The target was dihydrofolate reductase, the enzyme that reduces dihydrofolate to tetrahydrofolate. The site was a cleft framed by helices, strands and loops, with a largely hydrophobic lining, an aspartate within it and several basic residues around it.

Target sequence: MTTATHPAISMIVARSRNHVIGRDNQMPWKISADLQFFKKVTMGHPVIMGRKTWESIGRPLPGRRNIVVSRNADLQLTGAEVVNSLDAALASLSEFPRVFVIGGEQLFTQAFPKADRLYITEIDIDVEGGDTFFAVPNESEWKEVERTPASEDGVTFSFLTLERK

Starting design, an 88-residue minibinder: GEEIEEKLLDAFYDYAKKKAKEPAAFRILFVLFLEELLDKAEELEDEDELEEFVESFIEYLKENKEASPDEVEEWLYKKAEELKEKYQ

In silico complex, binder last:
């Protein structure tokens, strides 16, 4: 017997072959197809982000309900809802079939145990000096359900969809 | 991709590295600006209009690295409207 008491949880991440997602707060590749993929996959779904991510973008992603996780309950953010935890975010979104955790790193760490789907853009490069990573621990717990290879400006990459078994 | 697409991504990269406080934000800023650019580009009918729009945006980003994301969005809106009036 299983009751769905919160939406299904997707994470969306772009990473290198050696699992780097960042170096010095920057993304160490420039792949326009990945940016378009992000829009395509998240449009129409709630997106959940941390405060550092919100502070950087300064405005909501259009066409999506924006939720910001921050321990500061007094935040008033035009175009976003502020909650004090990932669980509070999920509770507020019970009517939605699926939500997307879009970052940052701390929120990815909190979300991963709860996620049932990963959208991963895997770029076929090895990045030296990476300082932020996303690996999928216990790969046997995940099933690759889709892989779409692509290339842009001589760089190969793939859009992967993984589902938790 | 096109040479102008590469120049646009380079300008986004330089802008985003001054604004992003973590890698996820870096990516999302790109997504946000690309979405805004493409939405406005749909309103332009002429290749000359589109080329001028994108080239102007590249120069705007190079010259306005301190602009807030809201200011960038407002600029995109105003510039698209100006070009539509110029070529109408």
């Amino acid at each position: 017997m299983t009751t769905a008491t919160h939406p299904a949880i997707s994470m969306i991440v772009a990473r290198s072959r050696n699992h780097v997602i960042g170096r010095d707060n920057q993304m160490p590749w420039k792949i326009s197809a990945d940016l378009q993929f992000f829009k395509k996959v998240t449009m129409g779904h709630p997106v959940i982000m941390g405060r550092k991510t919100w502070e950087s973008i300064g405005r909501p992603l259009p066409g999506r309900r924006n939720i910001v996780v921050s321990r500061n309950a007094d935040l008033q953010l035009t175009g976003a809802e502020v909650v004090n935890s990932l669980d509070a975010a999920l509770a507020s979104l019970s009517e939605f079939p699926r939500v997307f955790v879009i970052g940052g790193e701390q929120l990815f760490t909190q979300a991963f145990p709860k996620a049932d789907r990963l959208y991963i853009t895997e770029i076929d490069i090895d990045v030296e000096g990476g300082d932020t990573f996303f690996a999928v621990p216990n790969e046997s717990e995940w099933k690759e359900v889709e892989r779409t290879p692509a290339s842009e400006d001589g760089v190969t990459f793939s859009f992967l969809t993984l589902e938790r078994k | 991709g096109e040479e102008i697409e590469e120049k646009l991504l380079d300008a986004f990269y330089d802008y985003a590295k001054k604004k992003a406080k973590e890698p996820a934000a870096f990516r999302i800023l790109f997504v946000l600006f690309l979405e805004e650019l493409l939405d406005k580009a749909e309103e332009l009918e002429d290749e000359d209009e589109l080329e001028e729009f994108v080239e102007s945006f590249i120069e705007y980003l190079k010259e306005n690295k301190e602009a807030s994301p809201d200011e960038v969005e407002e600029w995109l809106y105003k510039k698209a409207e100006e070009l539509k009036e110029k070529y109408q």

Nothing was tested in the laboratory, and all structures and effects on binding were computed predictions.

Round 1 applied Glu5→Gln/Phe26→Ile/Arg27→Thr to the starting design, the initial working design. Binder Glu5 had hydrogen-bonded to target Ser32, and Phe26 had rested against target Gln26 and Met27. Arg27, in helix 2, had formed a salt bridge with target Asp34 and a hydrogen bond to the Ile12 backbone. The predicted effect was negative, and the set was dropped. Ile26 kept the same neighbours, but Gln5 had no stable partner and Thr27 reached only target Leu35 and Phe38. Losing the arginine's polar bonds was a plausible cause, though it was not isolated.

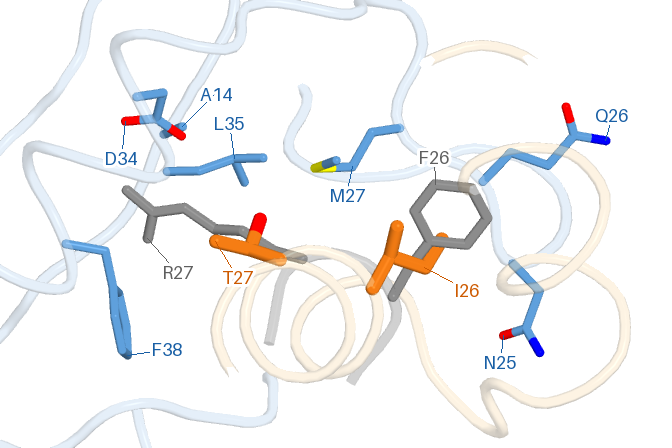
Arg27→Thr and Phe26→Ile near target Met27, Asp34 and Phe38, with old side chains gray, new ones orange and target residues blue. Throughout, dashed lines are the polar contacts of just the one model drawn; only those that persist from model to model count as bonds in the text.

Round 2 tested Pro69→Thr in helix 4, where the proline had touched target Ile57 and Arg59. The variant was predicted to bind more tightly and became the working design. Threonine preserved both contacts and added a hydrogen bond to the Ile57 backbone. Proline cannot donate such a bond, which probably explained the gain.

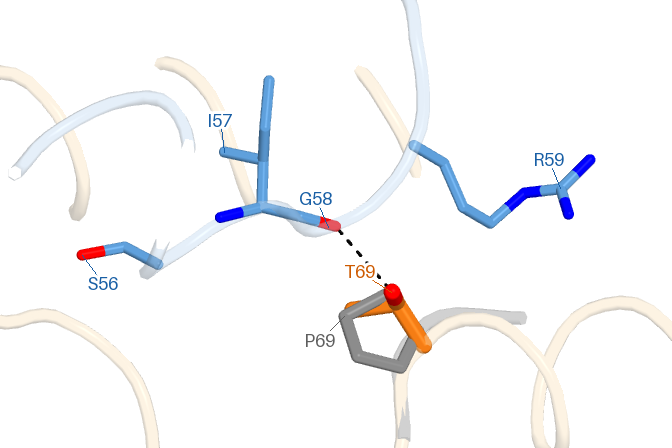
Pro69→Thr beside target Ile57, Gly58 and Arg59.

In round 3, Pro23→Gly altered the start of helix 2, which had lain against target Gly22, Asn25 and Thr132. Predicted binding weakened, so proline stayed. Glycine only grazed the nearby target residues, and the missing ring likely cost both packing and backbone rigidity.

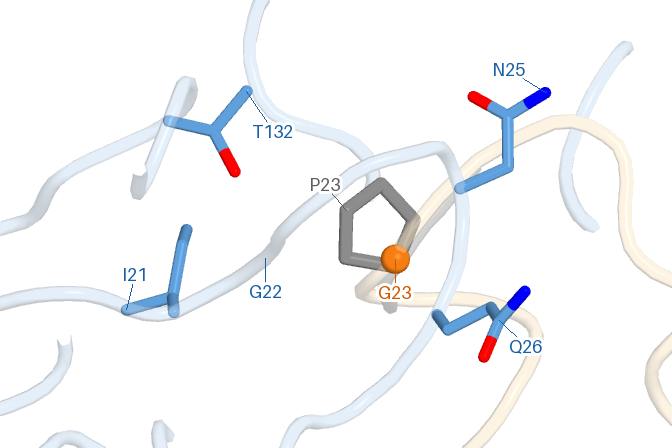
Pro23→Gly near target Gly22, Asn25 and Thr132.

Round 4 made Ala25→Gly at a binder residue in contact with target Thr53. Predicted binding was essentially unchanged, and alanine was retained. Glycine brushed target Thr53, Ser56 and Ile57, while binder Lys21 traded its salt bridge with target Glu55 for contact with Lys52. The methyl group appeared to contribute little.

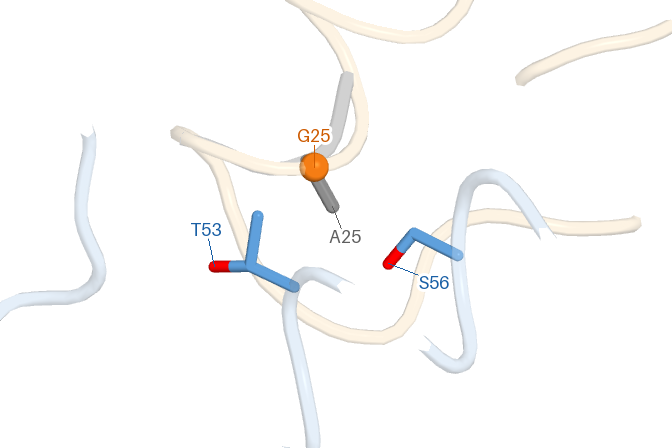
Ala25→Gly beside target Thr53 and Ser56.

Round 5 introduced Val31→Leu, where the valine had met target Leu35 and Phe38. The predicted effect was negative, and the substitution was discarded. Leucine kept Phe38 but shifted from Leu35 to Lys39. The longer side chain may have fitted this hydrophobic patch less well, and new salt bridges elsewhere did not compensate.

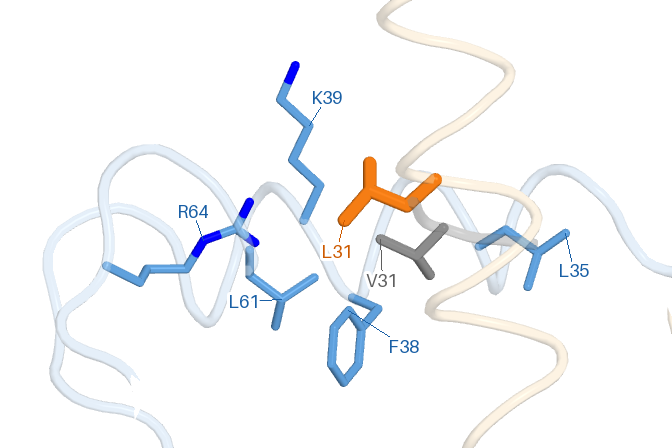
Val31→Leu among target Leu35, Phe38 and Lys39.

Round 6 combined Asp10→Ser/Glu22→Ser/Glu35→Asp. Binder Asp10 and Glu35 had formed salt bridges with target Lys30 and Arg64, respectively, and binder Glu22 had hydrogen-bonded to target Thr53. This variant was predicted to bind more weakly and was set aside. Asp35 paired with both target Lys39 and Arg64, but the serines made only faint contact. Their lost polar bonds may have outweighed the added bridge, although the effects could not be separated.

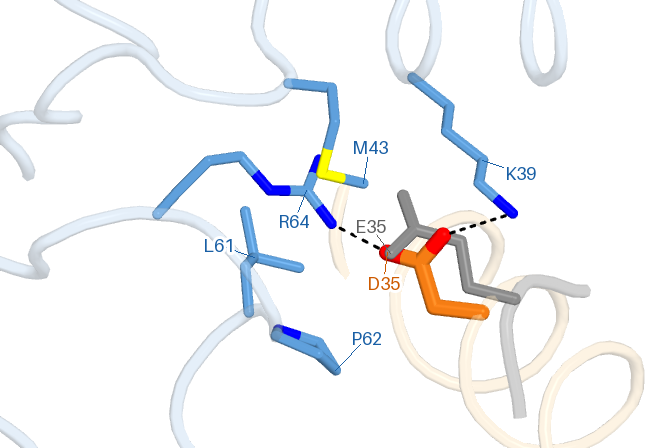
Glu35→Asp near target Lys39, Pro62 and Arg64.

Round 7 tested Glu6→Lys/Asp10→Tyr/Pro23→Tyr. Binder Glu6 had sat near the like-charged target Asp153, Asp10 had paired with target Lys30, and Pro23 had touched target Gly22, Asn25 and Thr132. The predicted effect was strongly negative, and the set was rejected. Lys6 formed a salt bridge with Asp153, while Tyr10 touched Lys30 without pairing its charge. Tyr23 reached into the cleft and hydrogen-bonded to target Trp29 and Asp34. Given round 3, removing the proline was a reasonable suspect, but not the only one.

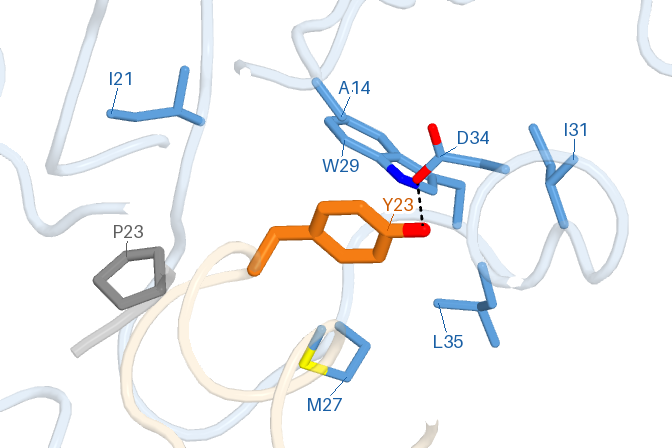
Pro23→Tyr with target Ala14, Met27, Trp29 and Asp34.

Round 8 made Glu22→Asp in the binder loop preceding helix 2. The glutamate had touched target Lys52 and bonded to the side chain and backbone of Thr53. The predicted effect was neutral, and glutamate remained. Aspartate kept a hydrogen bond to Thr53, suggesting that the other contacts were dispensable.

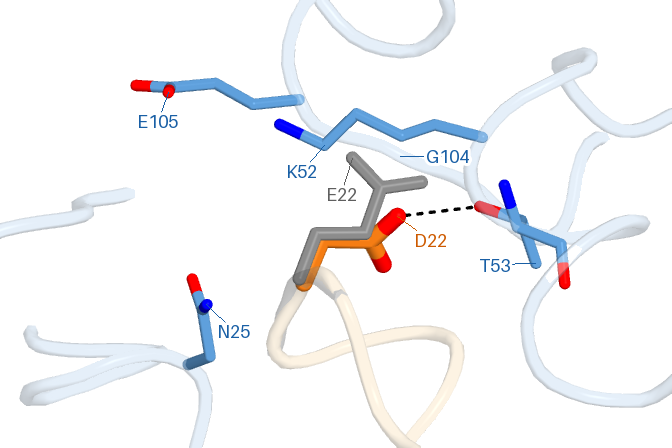
Glu22→Asp beside target Lys52 and Thr53.

In round 9, Ala20→Glu changed a residue of the same loop that had lightly touched target Asn25 and Ser56. The variant was predicted to bind much more weakly and was not kept. Glutamate found no firm partner, binder Lys21 lost its hold on target Glu55, and binder Leu32 lost target Leu61. An unpaired charge at this close approach may have disturbed the binder's seating.

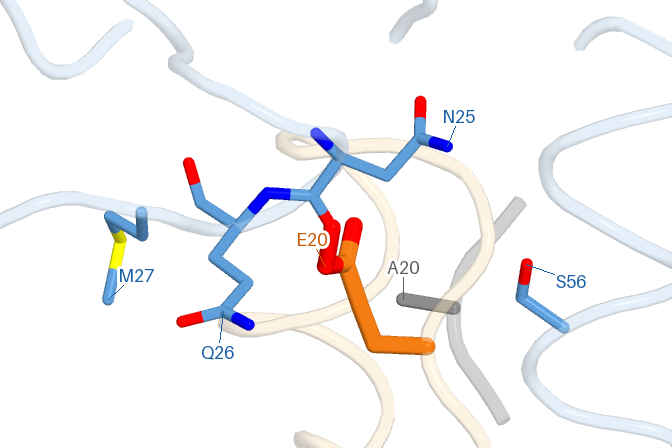
Ala20→Glu near target Asn25, Gln26, Met27 and Ser56.

Round 10 combined Glu6→Lys/Ala24→Thr/Ile28→Val. Binder Glu6 had lain near target Asp153, Ala24 had touched target Gly103, and Ile28 had occupied a pocket formed by target Phe38, Ile57, Leu61 and Ile102. The predicted effect was strongly positive, and all three entered the working design. Lys6 replaced a likely repulsion with a salt bridge to Asp153, and Thr24 met target Ile21. Val28 exchanged Phe38 for target Thr53 while keeping the rest of the pocket, and binder Arg27 now lay against Phe38. Better charge matching and a closer fit may both have helped. No substitution could be credited alone, and Lys6 had also been part of the set rejected in round 7.

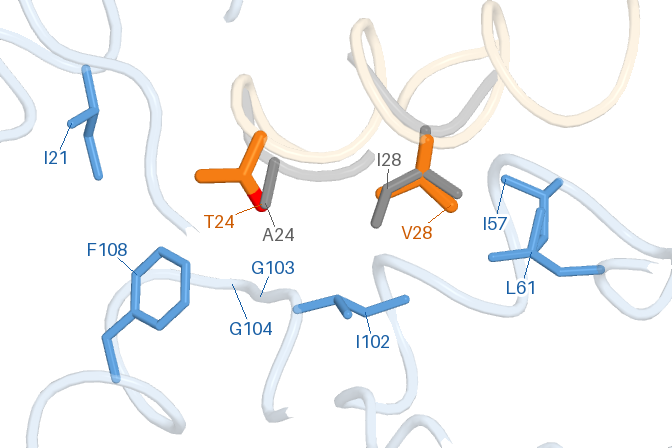
Ile28→Val and Ala24→Thr among target Ile21, Ile57, Leu61 and Ile102.

Round 11 tested Phe30→Tyr, where the binder's ring had contacted target Met27 and Leu35. Weaker binding was predicted, and phenylalanine stayed. Tyrosine kept only Leu35, and binder Arg27 lost a hydrogen bond it had by then acquired with target Thr121. The hydroxyl was probably ill suited to these nonpolar neighbours.

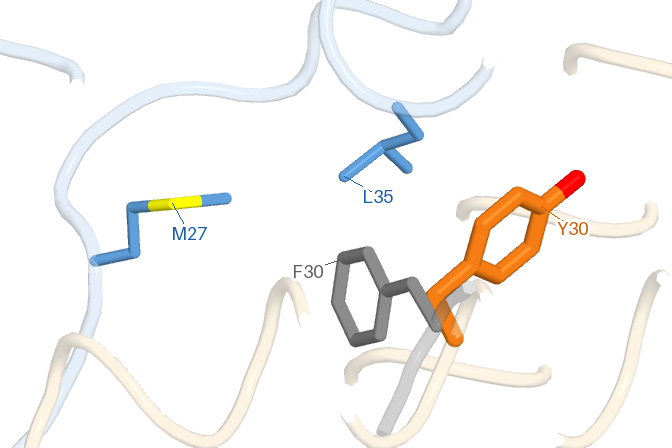
Phe30→Tyr beside target Met27 and Leu35.

Round 12 introduced Lys21→Glu. In the working design, this lysine had lain along target Lys52 and Glu55, with a backbone hydrogen bond to Ser56. The predicted effect was negative, so lysine was retained. Glu21 made backbone bonds to target Asn25 and Ser56 but lost both packing contacts, perhaps because Glu55 repelled the new carboxylate.

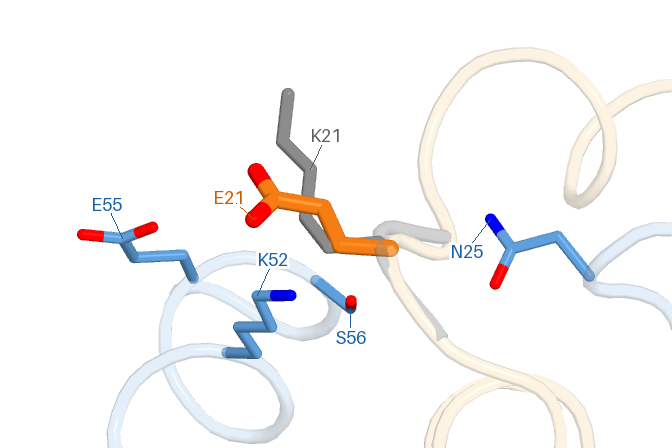
Lys21→Glu near target Lys52, Glu55 and Ser56.

Round 13 made Val28→Leu, where the valine had contacted target Thr53, Ile57, Leu61 and Ile102. Predicted binding fell sharply, and the substitution was dropped. Leucine touched only target Phe38 and Ile102, and binder Thr24 moved off target Ile21. Since isoleucine, of equal size, had also reached Ile57 and Leu61, the pocket seemed to prefer a side chain branched at the β-carbon.

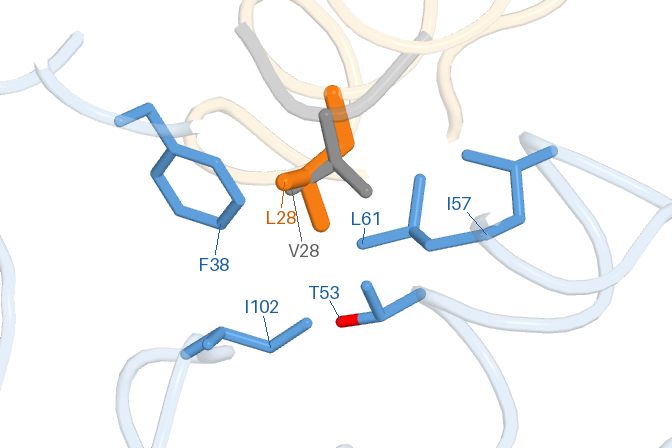
Val28→Leu among target Phe38, Ile57, Leu61 and Ile102.

In round 14, Lys6→Arg replaced the binder's salt-bridge partner for target Asp153. No appreciable change in binding was predicted, and lysine remained. Arginine kept the bridge without the accompanying packing, suggesting that charge mattered more than shape here.

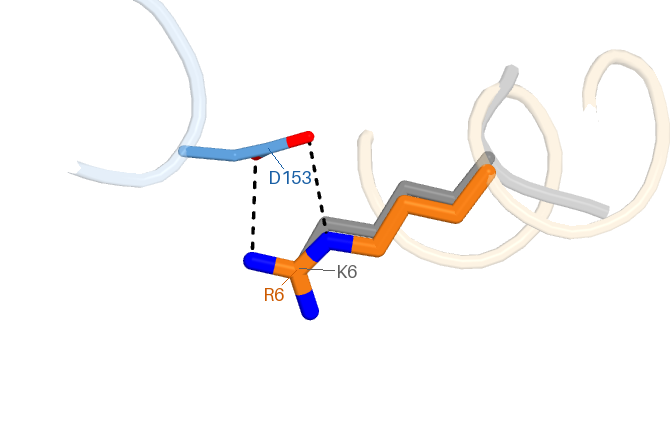
Lys6→Arg beside target Asp153.

Round 15 tested Leu29→Tyr, where the leucine had rested on target Ile57. The variant was predicted to bind far more weakly and was discarded. Tyrosine kept Ile57 and hydrogen-bonded to the target Ser56 backbone, but binder Lys21, Thr24 and Ala25 lost target Lys52, Ile21 and Thr53, respectively. The bulky ring may have displaced the start of helix 2.

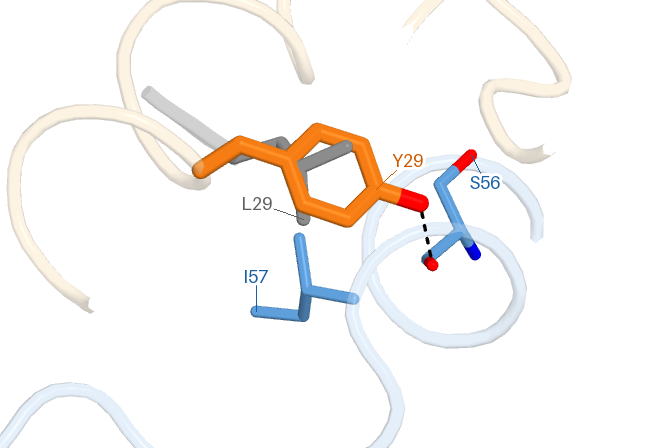
Leu29→Tyr beside target Ser56 and Ile57.

The best design overall emerged from round 10 and carried Glu6→Lys/Ala24→Thr/Ile28→Val/Pro69→Thr. It was predicted to bind much more tightly than the starting design, and its interface was modelled with confidence.

Final sequence: GEEIEKKLLDAFYDYAKKKAKEPTAFRVLFVLFLEELLDKAEELEDEDELEEFVESFIEYLKENKEASTDEVEEWLYKKAEELKEKYQ

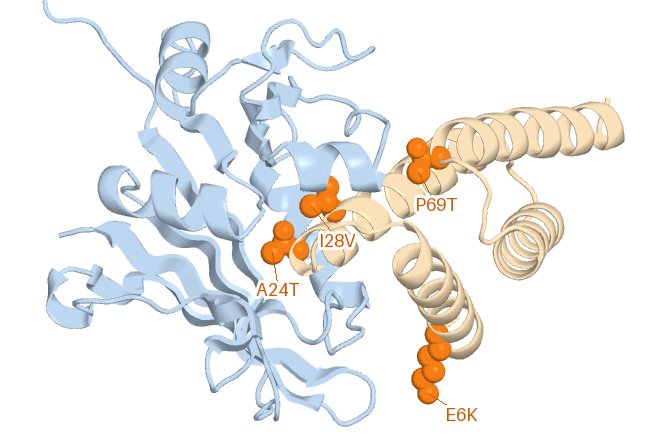
The final complex, with the target pale blue, the binder pale orange and side chains that differ from the start as orange spheres.

Taken together, the predictions favored a binder whose helix 2 filled the cleft without crowding it. Its main residues were a rigid Pro23, a small Thr24 against target Ile21, a long, basic Arg27 reaching target Asp34, and a compact, β-branched Val28 in the hydrophobic pocket. The nonpolar binder residues Leu29, Phe30 and Val31 covered target Ile57, Met27, Leu35 and Phe38. Around this core, the favored design had a positive charge at position 6 facing target Asp153, an acid at 22 bonding to target Thr53, and a hydrogen-bond donor at 69 for the target Ile57 backbone. Support for Thr24, Arg27, valine over isoleucine at 28 and the charge reversal at 6 came only from combined substitutions. The predictions disfavored glutamate at binder positions 20 and 21, replacement of Pro23, leucine at 28 or 31, and tyrosine at 29 or 30. New hydrogen bonds or salt bridges were often not enough when the existing packing was disturbed.